# Reading the interface between a minibinder and SsgB

A tryptophan lies among the strands of the target site, with a phenylalanine and several leucines for company and histidines in the surrounding loops. The target is SsgB, a sporulation-specific cell division protein from Streptomyces, and its partner is a 74-residue minibinder.

Target sequence: MHYHVDQTLHMELVLPSGKRLAVPTRLHYATQDPFAAIIVFQTGTVHQVSWALARDTLTEGLNRPTGQGNVHVWPVGSGPDAELNLALSSPHGTAWLTAPLPVVAQWLGRTYHLVPAGQEVSGLDMDAELSRLLDGAA

Starting binder: SFFFFSFSGSDAAAYLIVVVAYDNAGEFDDDDLDNAIAAAKRLAEENPEKKEELDAVIRELERQAEEQRRRRKQ

Co-folded model of the target and the binder:
């Protein structure tokens, strides 16, 4: 059985000039890919852009700066106006986005209710794992 | 519809800037728009399966950039 948890929100893209542009965004989590959080930028348009992050990395970024390689996530502020910052780096520049931190946190909480941390493998595909074991025994 | 999905940060970052520029060119200053055009050209060279599509985006962005420069001269 496949389930998903989605949340729409407005993120902002911060340009080098300092301008902030609203980016309609959908956060997507599905049980068939339980380690990943999918961010769909420009959702609902013909040019939407999907980005996959480790769910655990996004969660860590709610509490402290984190990242690996080209991806950095960090919180700014506290309370209802707290922002989650996301930077995607490249040799040719950085895409810097902000999101309302409480909205992301609530959505992550819903994903952990569906698939708890540490139980991603046990819930992933029990029928396929059982089928492989039965085929190997034959 | 188009879905750009990448585990590479450099391609995804560039795609995002390009598509936001395509949808919001008037909000980009001249330098930001020039940078978006350069990113789109690199993406077209590196992704031949999307080249026709990205070339159309580049033509539109270049048209908007020329219009912005022309309005400043007036």
């Amino acid at each position: 059985m496949h389930y998903h948890v989605d949340q729409t929100l407005h993120m902002e893209l911060v340009l080098p000039s300092g301008k902030r542009l609203a980016v309609p965004t959908r956060l997507h989590y599905a049980t068939q890919d339980p380690f990943a959080a999918i961010i769909v930028f420009q959702t609902g348009t013909v040019h939407q852009v999907s980005w996959a992050l480790a769910r655990d990395t996004l969660t860590e970024g709610l509490n402290r700066p984190t990242g690996q390689g080209n991806v950095h996530v960090w919180p700014v502020g506290s309370g209802p106006d707290a922002e989650l910052n996301l930077a995607l780096s490249s040799p040719h520049g950085t895409a810097w986005l902000t999101a309302p931190l409480p909205v992301v946190a609530q959505w992550l909480g819903r994903t952990y209710h569906l698939v708890p941390a540490g139980q991603e493998v046990s819930g992933l595909d029990m029928d396929a794992e059982l089928s492989r074991l039965l085929d190997g025994a034959a | 519809s188009f879905f750009f999905f990448s585990f590479s940060g450099s391609d995804a970052a560039a795609y995002l800037i390009v598509v936001v520029a395509y949808d919001n060119a008037g909000e980009f200053d001249d330098d930001d728009l020039d940078n978006a055009i350069a990113a789109a050209k690199r993406l077209a060279e590196e992704n031949p399966e999307k080249k026709e599509e990205l070339d159309a985006v580049i033509r539109e962005l270049e048209r908007q950039a020329e219009e912005q420069r022309r309005r400043r001269k007036q």

Nothing here is measured at the bench: every structure and binding effect is a computational prediction.

At the start, the binder's first helix sets A12 against that tryptophan, target W51, with A13 on target L88 and L16 on target F41 and L97. A connecting loop and a second helix reach target L15, S17, L21 and H92. Each design mutates the best binder so far, the incumbent. Residues belong to the binder unless marked as the target's.

## The N-terminal loop and the helices

Would F2W+A39I be a stronger or a weaker candidate for binding? Stronger, the prediction says. F2 rests on target V46, whereas W2 finds no lasting partner. On the second helix, I39 reaches target H92, where alanine makes no steady contact, and D32 adds a hydrogen bond to the backbone of target S17. The larger isoleucine is a plausible source of the gain, though the mutations are not separated. Both enter the incumbent.

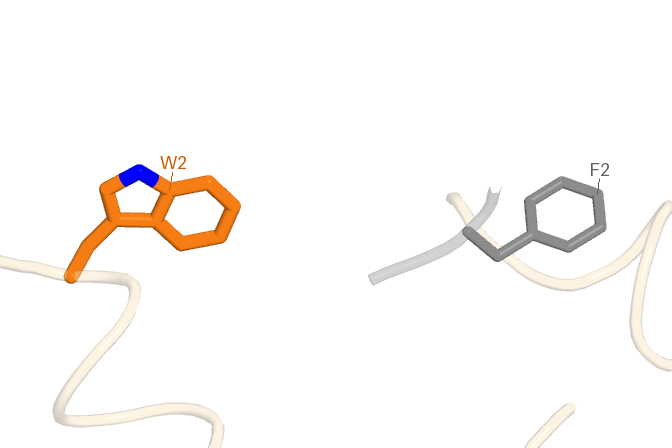
F2W, with the old binder laid onto the new pose and no target residue near enough to draw; close-ups show old side chains gray, new ones orange and target residues blue. Each close-up shows one of several predicted models, with close polar atoms joined by dashes; some don't hold up in repeat predictions, and the text doesn't count them.

Would A13W+L16F disrupt binding? Yes, predicted binding suffers badly, and the incumbent stays. W13 keeps target L88 and adds target S90, A95 and L97, while F16 keeps its predecessor's partners and adds target V23 and V49. More contact need not mean a better fit. Two bulkier side chains may keep the helix from seating comfortably on the strands.

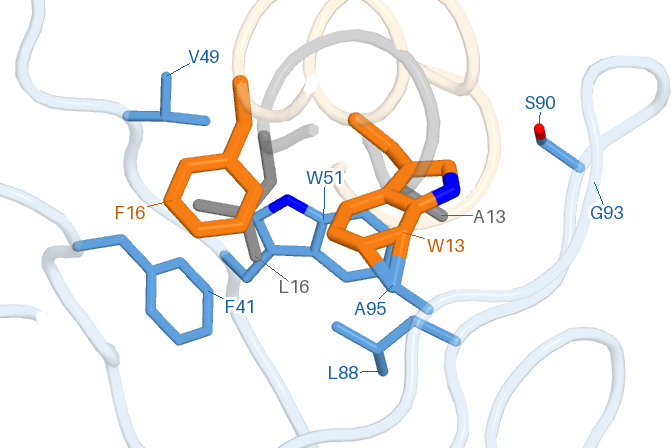
A13W+L16F among target F41, V49, W51, L88, S90, G93 and A95.

## Around the connecting loop

Which way does affinity move with N24R? Upward, as modelled. Asparagine only grazes target L21 and Q42, but the longer arginine donates a hydrogen bond to the backbone of target A22. Elsewhere, W2 gains packing and a hydrogen bond with target H47, F3 meets target V46, and E27 loses a salt bridge to target K19. This lone mutation earns the credit, perhaps through reach and positive charge, and is carried forward.

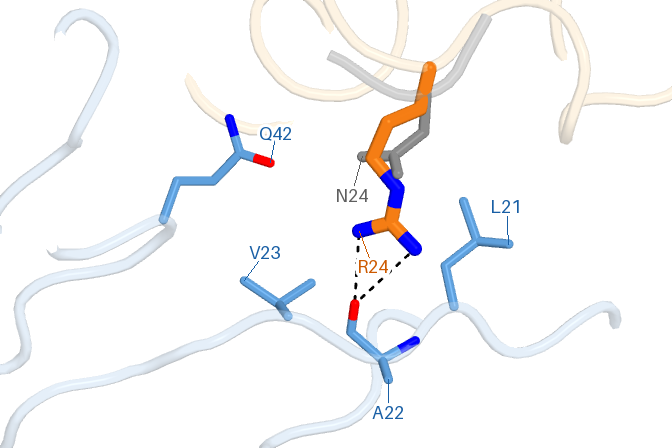
N24R beside target L21, A22, V23 and Q42.

Does D23N+R24V give better affinity than the incumbent has? No, predicted affinity is far poorer. D23 hydrogen-bonds to target Q42 and H47, while N23 merely leans on Q42. The short valine cannot replace arginine's bond to target A22, and D32 loses part of its hold on target S17. Lost polar contacts probably matter, but the blame cannot be divided, and the pair is dropped.

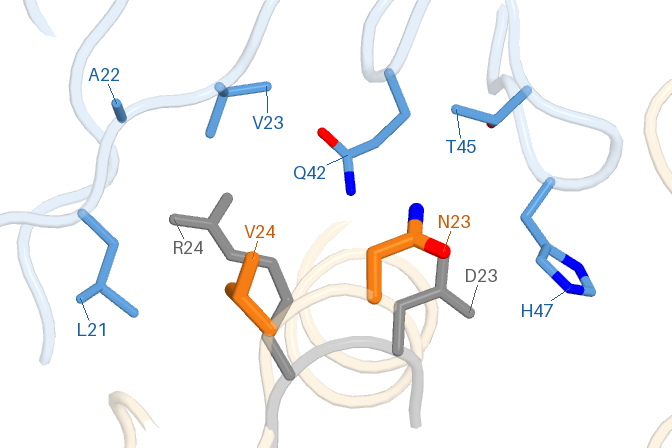
D23N+R24V with target L21, A22, V23, Q42, T45 and H47.

Is R24D affinity-enhancing, affinity-reducing or neutral? Affinity-reducing, by computation, so arginine stays. Aspartate has no hydrogen to donate to the backbone of target A22 and finds no other steady partner. E27 recovers its salt bridge to target K19, which apparently cannot make up for this and for contacts that W2, D23 and D32 lose.

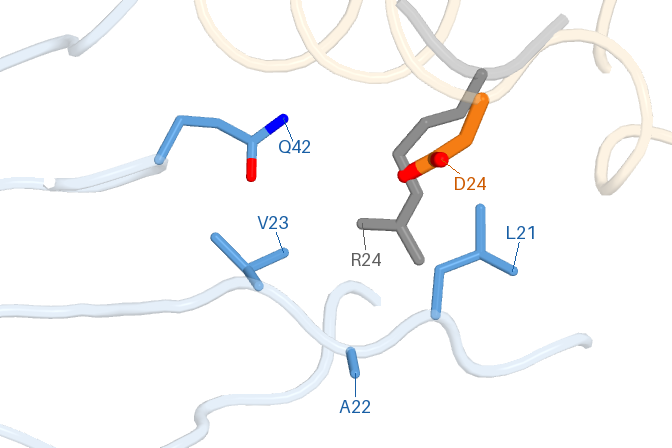
R24D near target L21, A22, V23 and Q42.

How does D11L+R24K affect the thermodynamic favourability of binding? It is predicted to be about unchanged, and the incumbent holds. Position 11 only brushes target S90 and H92 with either side chain. Lysine skims target L21 and A22 without arginine's hydrogen bond. Unless L11 is compensating, a long, positive side chain at 24 may matter more than that particular bond.

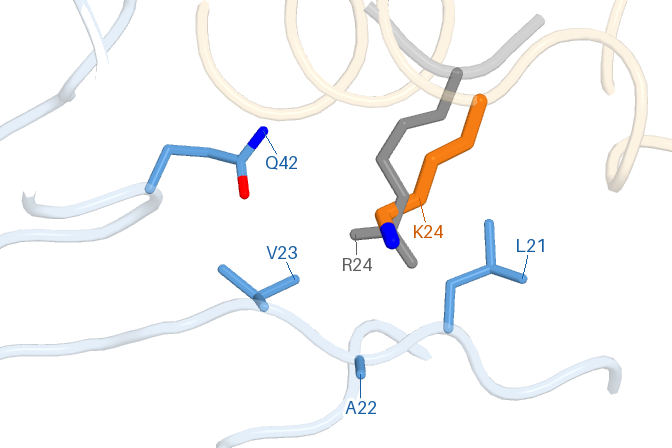
R24K alongside target L21, A22, V23 and Q42.

Would E27L+D32Y make a stronger or a weaker candidate? Far weaker, the prediction suggests, and it is set aside. In the incumbent, E27 lies against target L21 and bonds through its backbone to target K19. D32 nestles against target L15 and hydrogen-bonds to both side chain and backbone of target S17. The mutant cannot be placed reliably on the target, so its contacts are unknown, though tyrosine seems an awkward substitute for a compact acceptor.

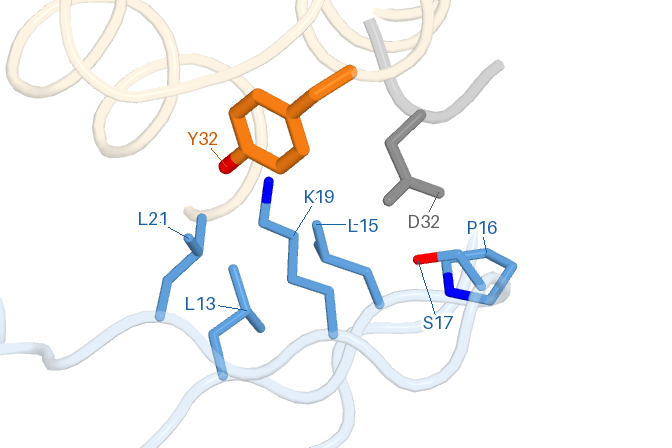
D32Y with target L13, L15, P16, S17, K19 and L21.

## Near the target's histidines

Would F7L+A14R disrupt binding? Yes, modelled binding weakens, and neither mutation is kept. F7 rests on target V49, while L7 only grazes target W51. A14 sits against target H92, while R14 hardly reaches target S90. Each position gives up a packing contact, and either loss could explain the decline.

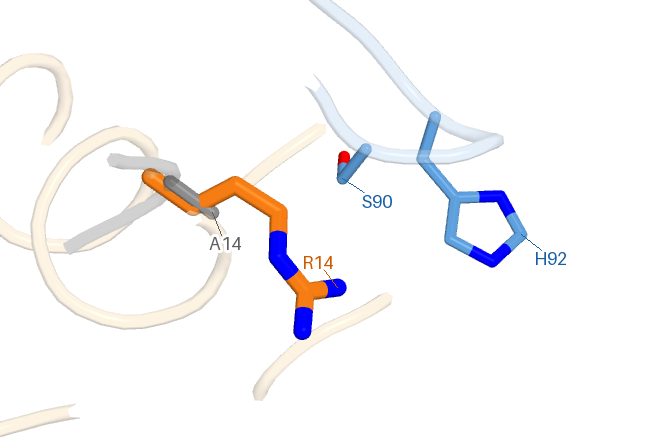
A14R near target S90 and H92.

In which direction does V19F+N35W move affinity? The computed direction is upward. V19 touches target H47 and V49, whereas F19 lies on H47 alone. N35 scarcely meets target P16, but W35 settles against it, and aromatic faces generally pair well with proline rings. Either new ring may supply the gain, which comes despite lost hydrogen bonds from W2 to target H47 and from D23 to target Q42. This design becomes the incumbent.

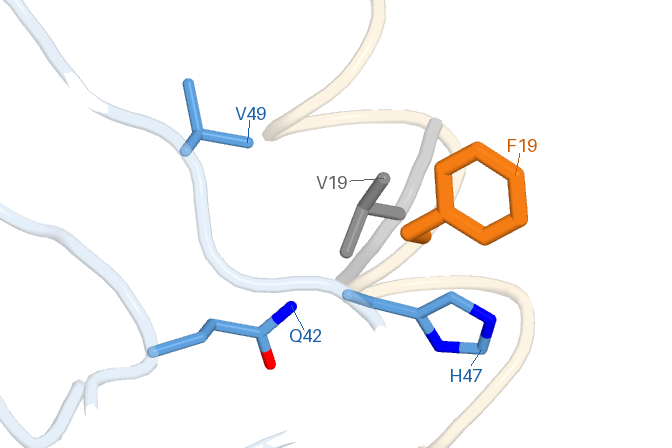
V19F beside target Q42, H47 and V49.

Does W2F+D23E improve on the incumbent's affinity? No, predicted affinity is about equal, so nothing changes hands. Neither aromatic residue at position 2 holds a steady contact, and glutamate preserves aspartate's hydrogen bond to target H47.

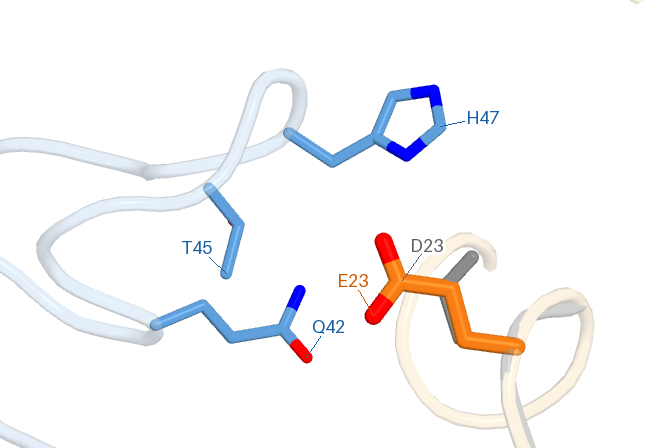
D23E with target Q42, T45 and H47.

How should we classify D23E alone: enhancing, reducing or neutral? Neutral for predicted affinity, and D23 remains. The bond to target H47 again survives, suggesting that this spot accepts a carboxylate on either length of side chain.

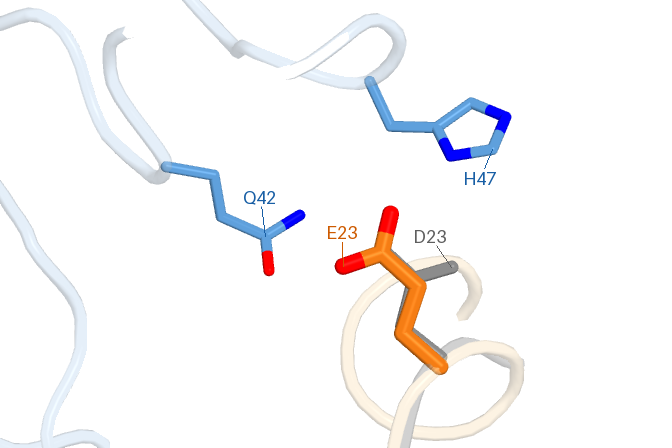
D23E next to target Q42 and H47.

## The leucine patch and the binder's N-terminal region

What does F28L+D32H do to the favourability of binding? It falls sharply in the prediction, and the incumbent stands. F28 covers target L15 and L21, which the smaller leucine only skims. H32 touches target L15 and P16 and keeps a hydrogen bond to target S17, but loses the one to its backbone. Thinner hydrophobic cover and the missing bond may both contribute.

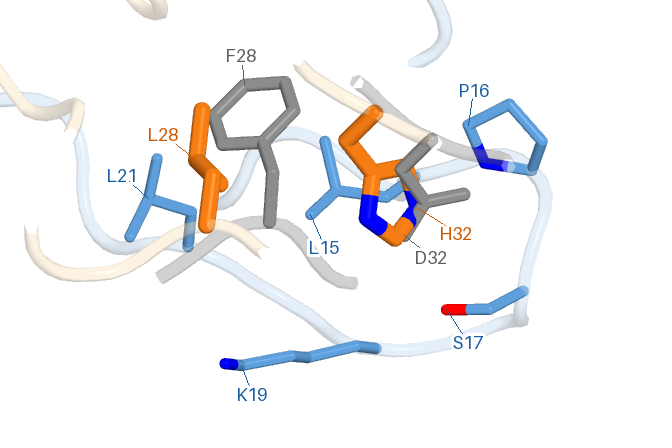
F28L+D32H among target L15, P16, S17, K19 and L21.

Is W2F by itself a stronger or a weaker candidate? Neither; it is modelled as equivalent, and W2 stays. Both rings lack a lasting target contact here. Since restoring the original phenylalanine costs nothing evident, A39I looks the likelier source of the gain from F2W+A39I.

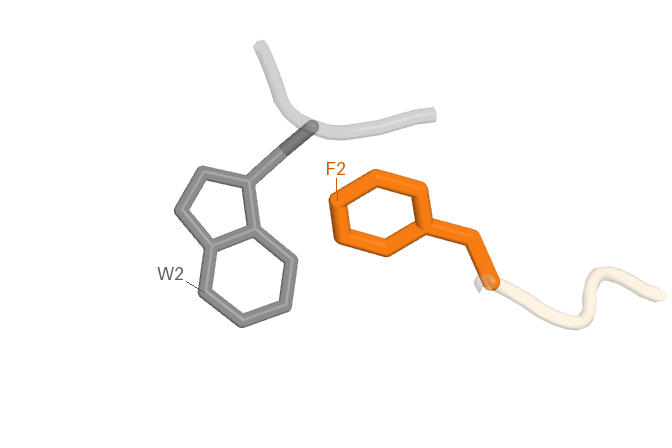
W2F, with the old binder laid onto the new pose and no target residue close enough to show.

Would F4E+F28M disrupt binding? No, predicted binding looks undisturbed, though the pair is not adopted. E4 gives up phenylalanine's packing on target V46 and Q48. M28 still covers target L15 and L21, so a long, flexible hydrophobic chain seems able to stand in for the ring.

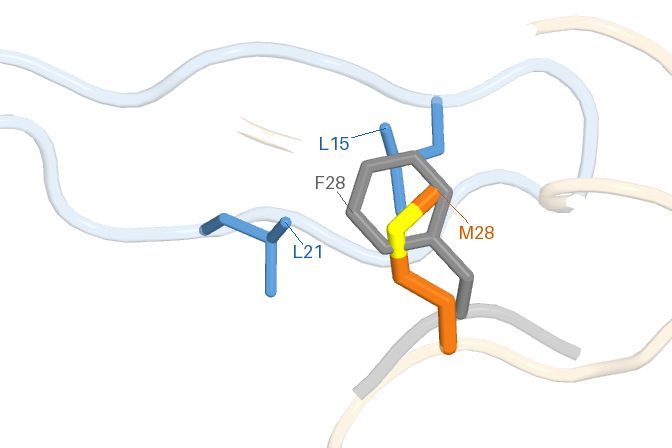
F28M against target L15 and L21.

Where does affinity go with A12E+W35Q? Downward, by computation, and the incumbent is retained. E12 touches target V49 as well as W51, while Q35 nearly loses target P16. The binder shifts its pose, and E46 leaves target H92. Putting a charge against a hydrophobic surface could be costly, as could removing the ring from the proline; this pair cannot tell us which.

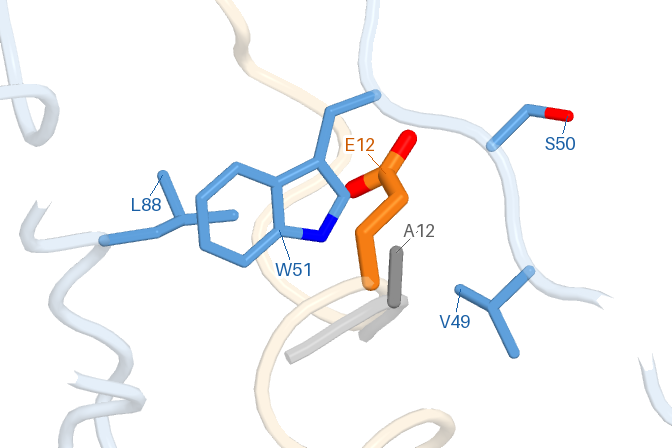
A12E beside target V49, S50, W51 and L88.

Does F4T offer better affinity than the incumbent? No, the expected affinity is about the same, and F4 is kept. Threonine makes no steady contact where phenylalanine lies on target V46 and Q48, again suggesting that this packing is dispensable.

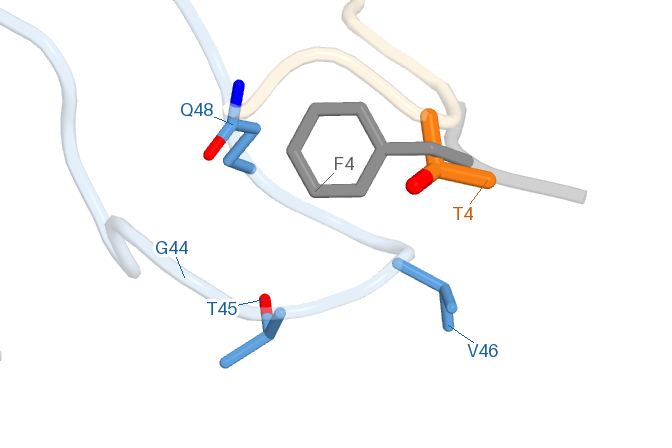
F4T near target G44, T45, V46 and Q48.

Does S6E+S10M count as enhancing, reducing or neutral? Neutral in predicted affinity, so it is not carried forward. E6 loses serine's faint touch on target Q48 and S50. M10 rests on target P91, which serine only brushes, but that added contact brings no evident net gain.

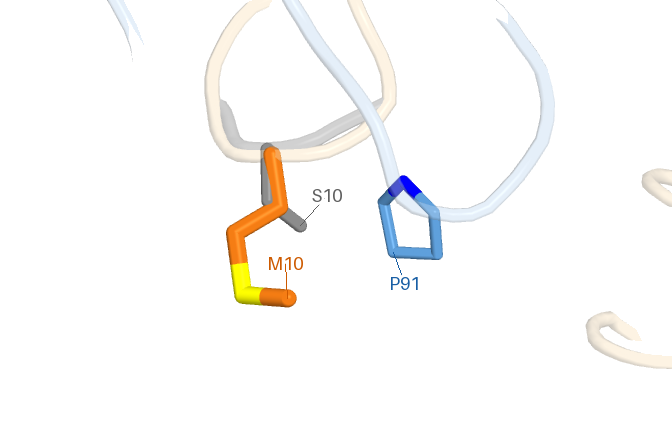
S10M next to target P91.

## The interface as a whole

The best design overall is F2W+V19F+N24R+N35W+A39I. It is predicted to bind far better than the start, with a confidently modelled interface.

Final binder: SWFFFSFSGSDAAAYLIVFVAYDRAGEFDDDDLDWAIAIAKRLAEENPEKKEELDAVIRELERQAEEQRRRRKQ

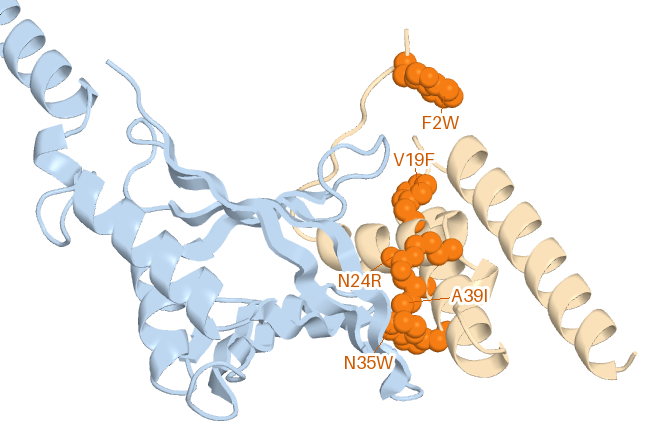
The final complex, with the target pale blue, the binder pale orange and side chains that differ from the start as orange spheres.

So what does SsgB want? Along the first helix, the predictions favor modest hydrophobic side chains: A12, A13 and L16 against target W51, L88, F41 and L97. Near the connecting loop, they favor a carboxylate at 23 for target H47, a long positive residue at 24 near target A22, and phenylalanine or methionine at 28 over target L15 and L21. They also favor keeping D32 on target S17, the aromatic pair F19 and W35 on target H47 and P16, and I39 on target H92. Positions 2, 4, 6 and 10 look tolerant.

The predictions disfavor aspartate at 24. With less certainty, because these mutations come in pairs, they also warn against large rings at 13 and 16, charges at 12 and 14, and aromatic replacements for D32.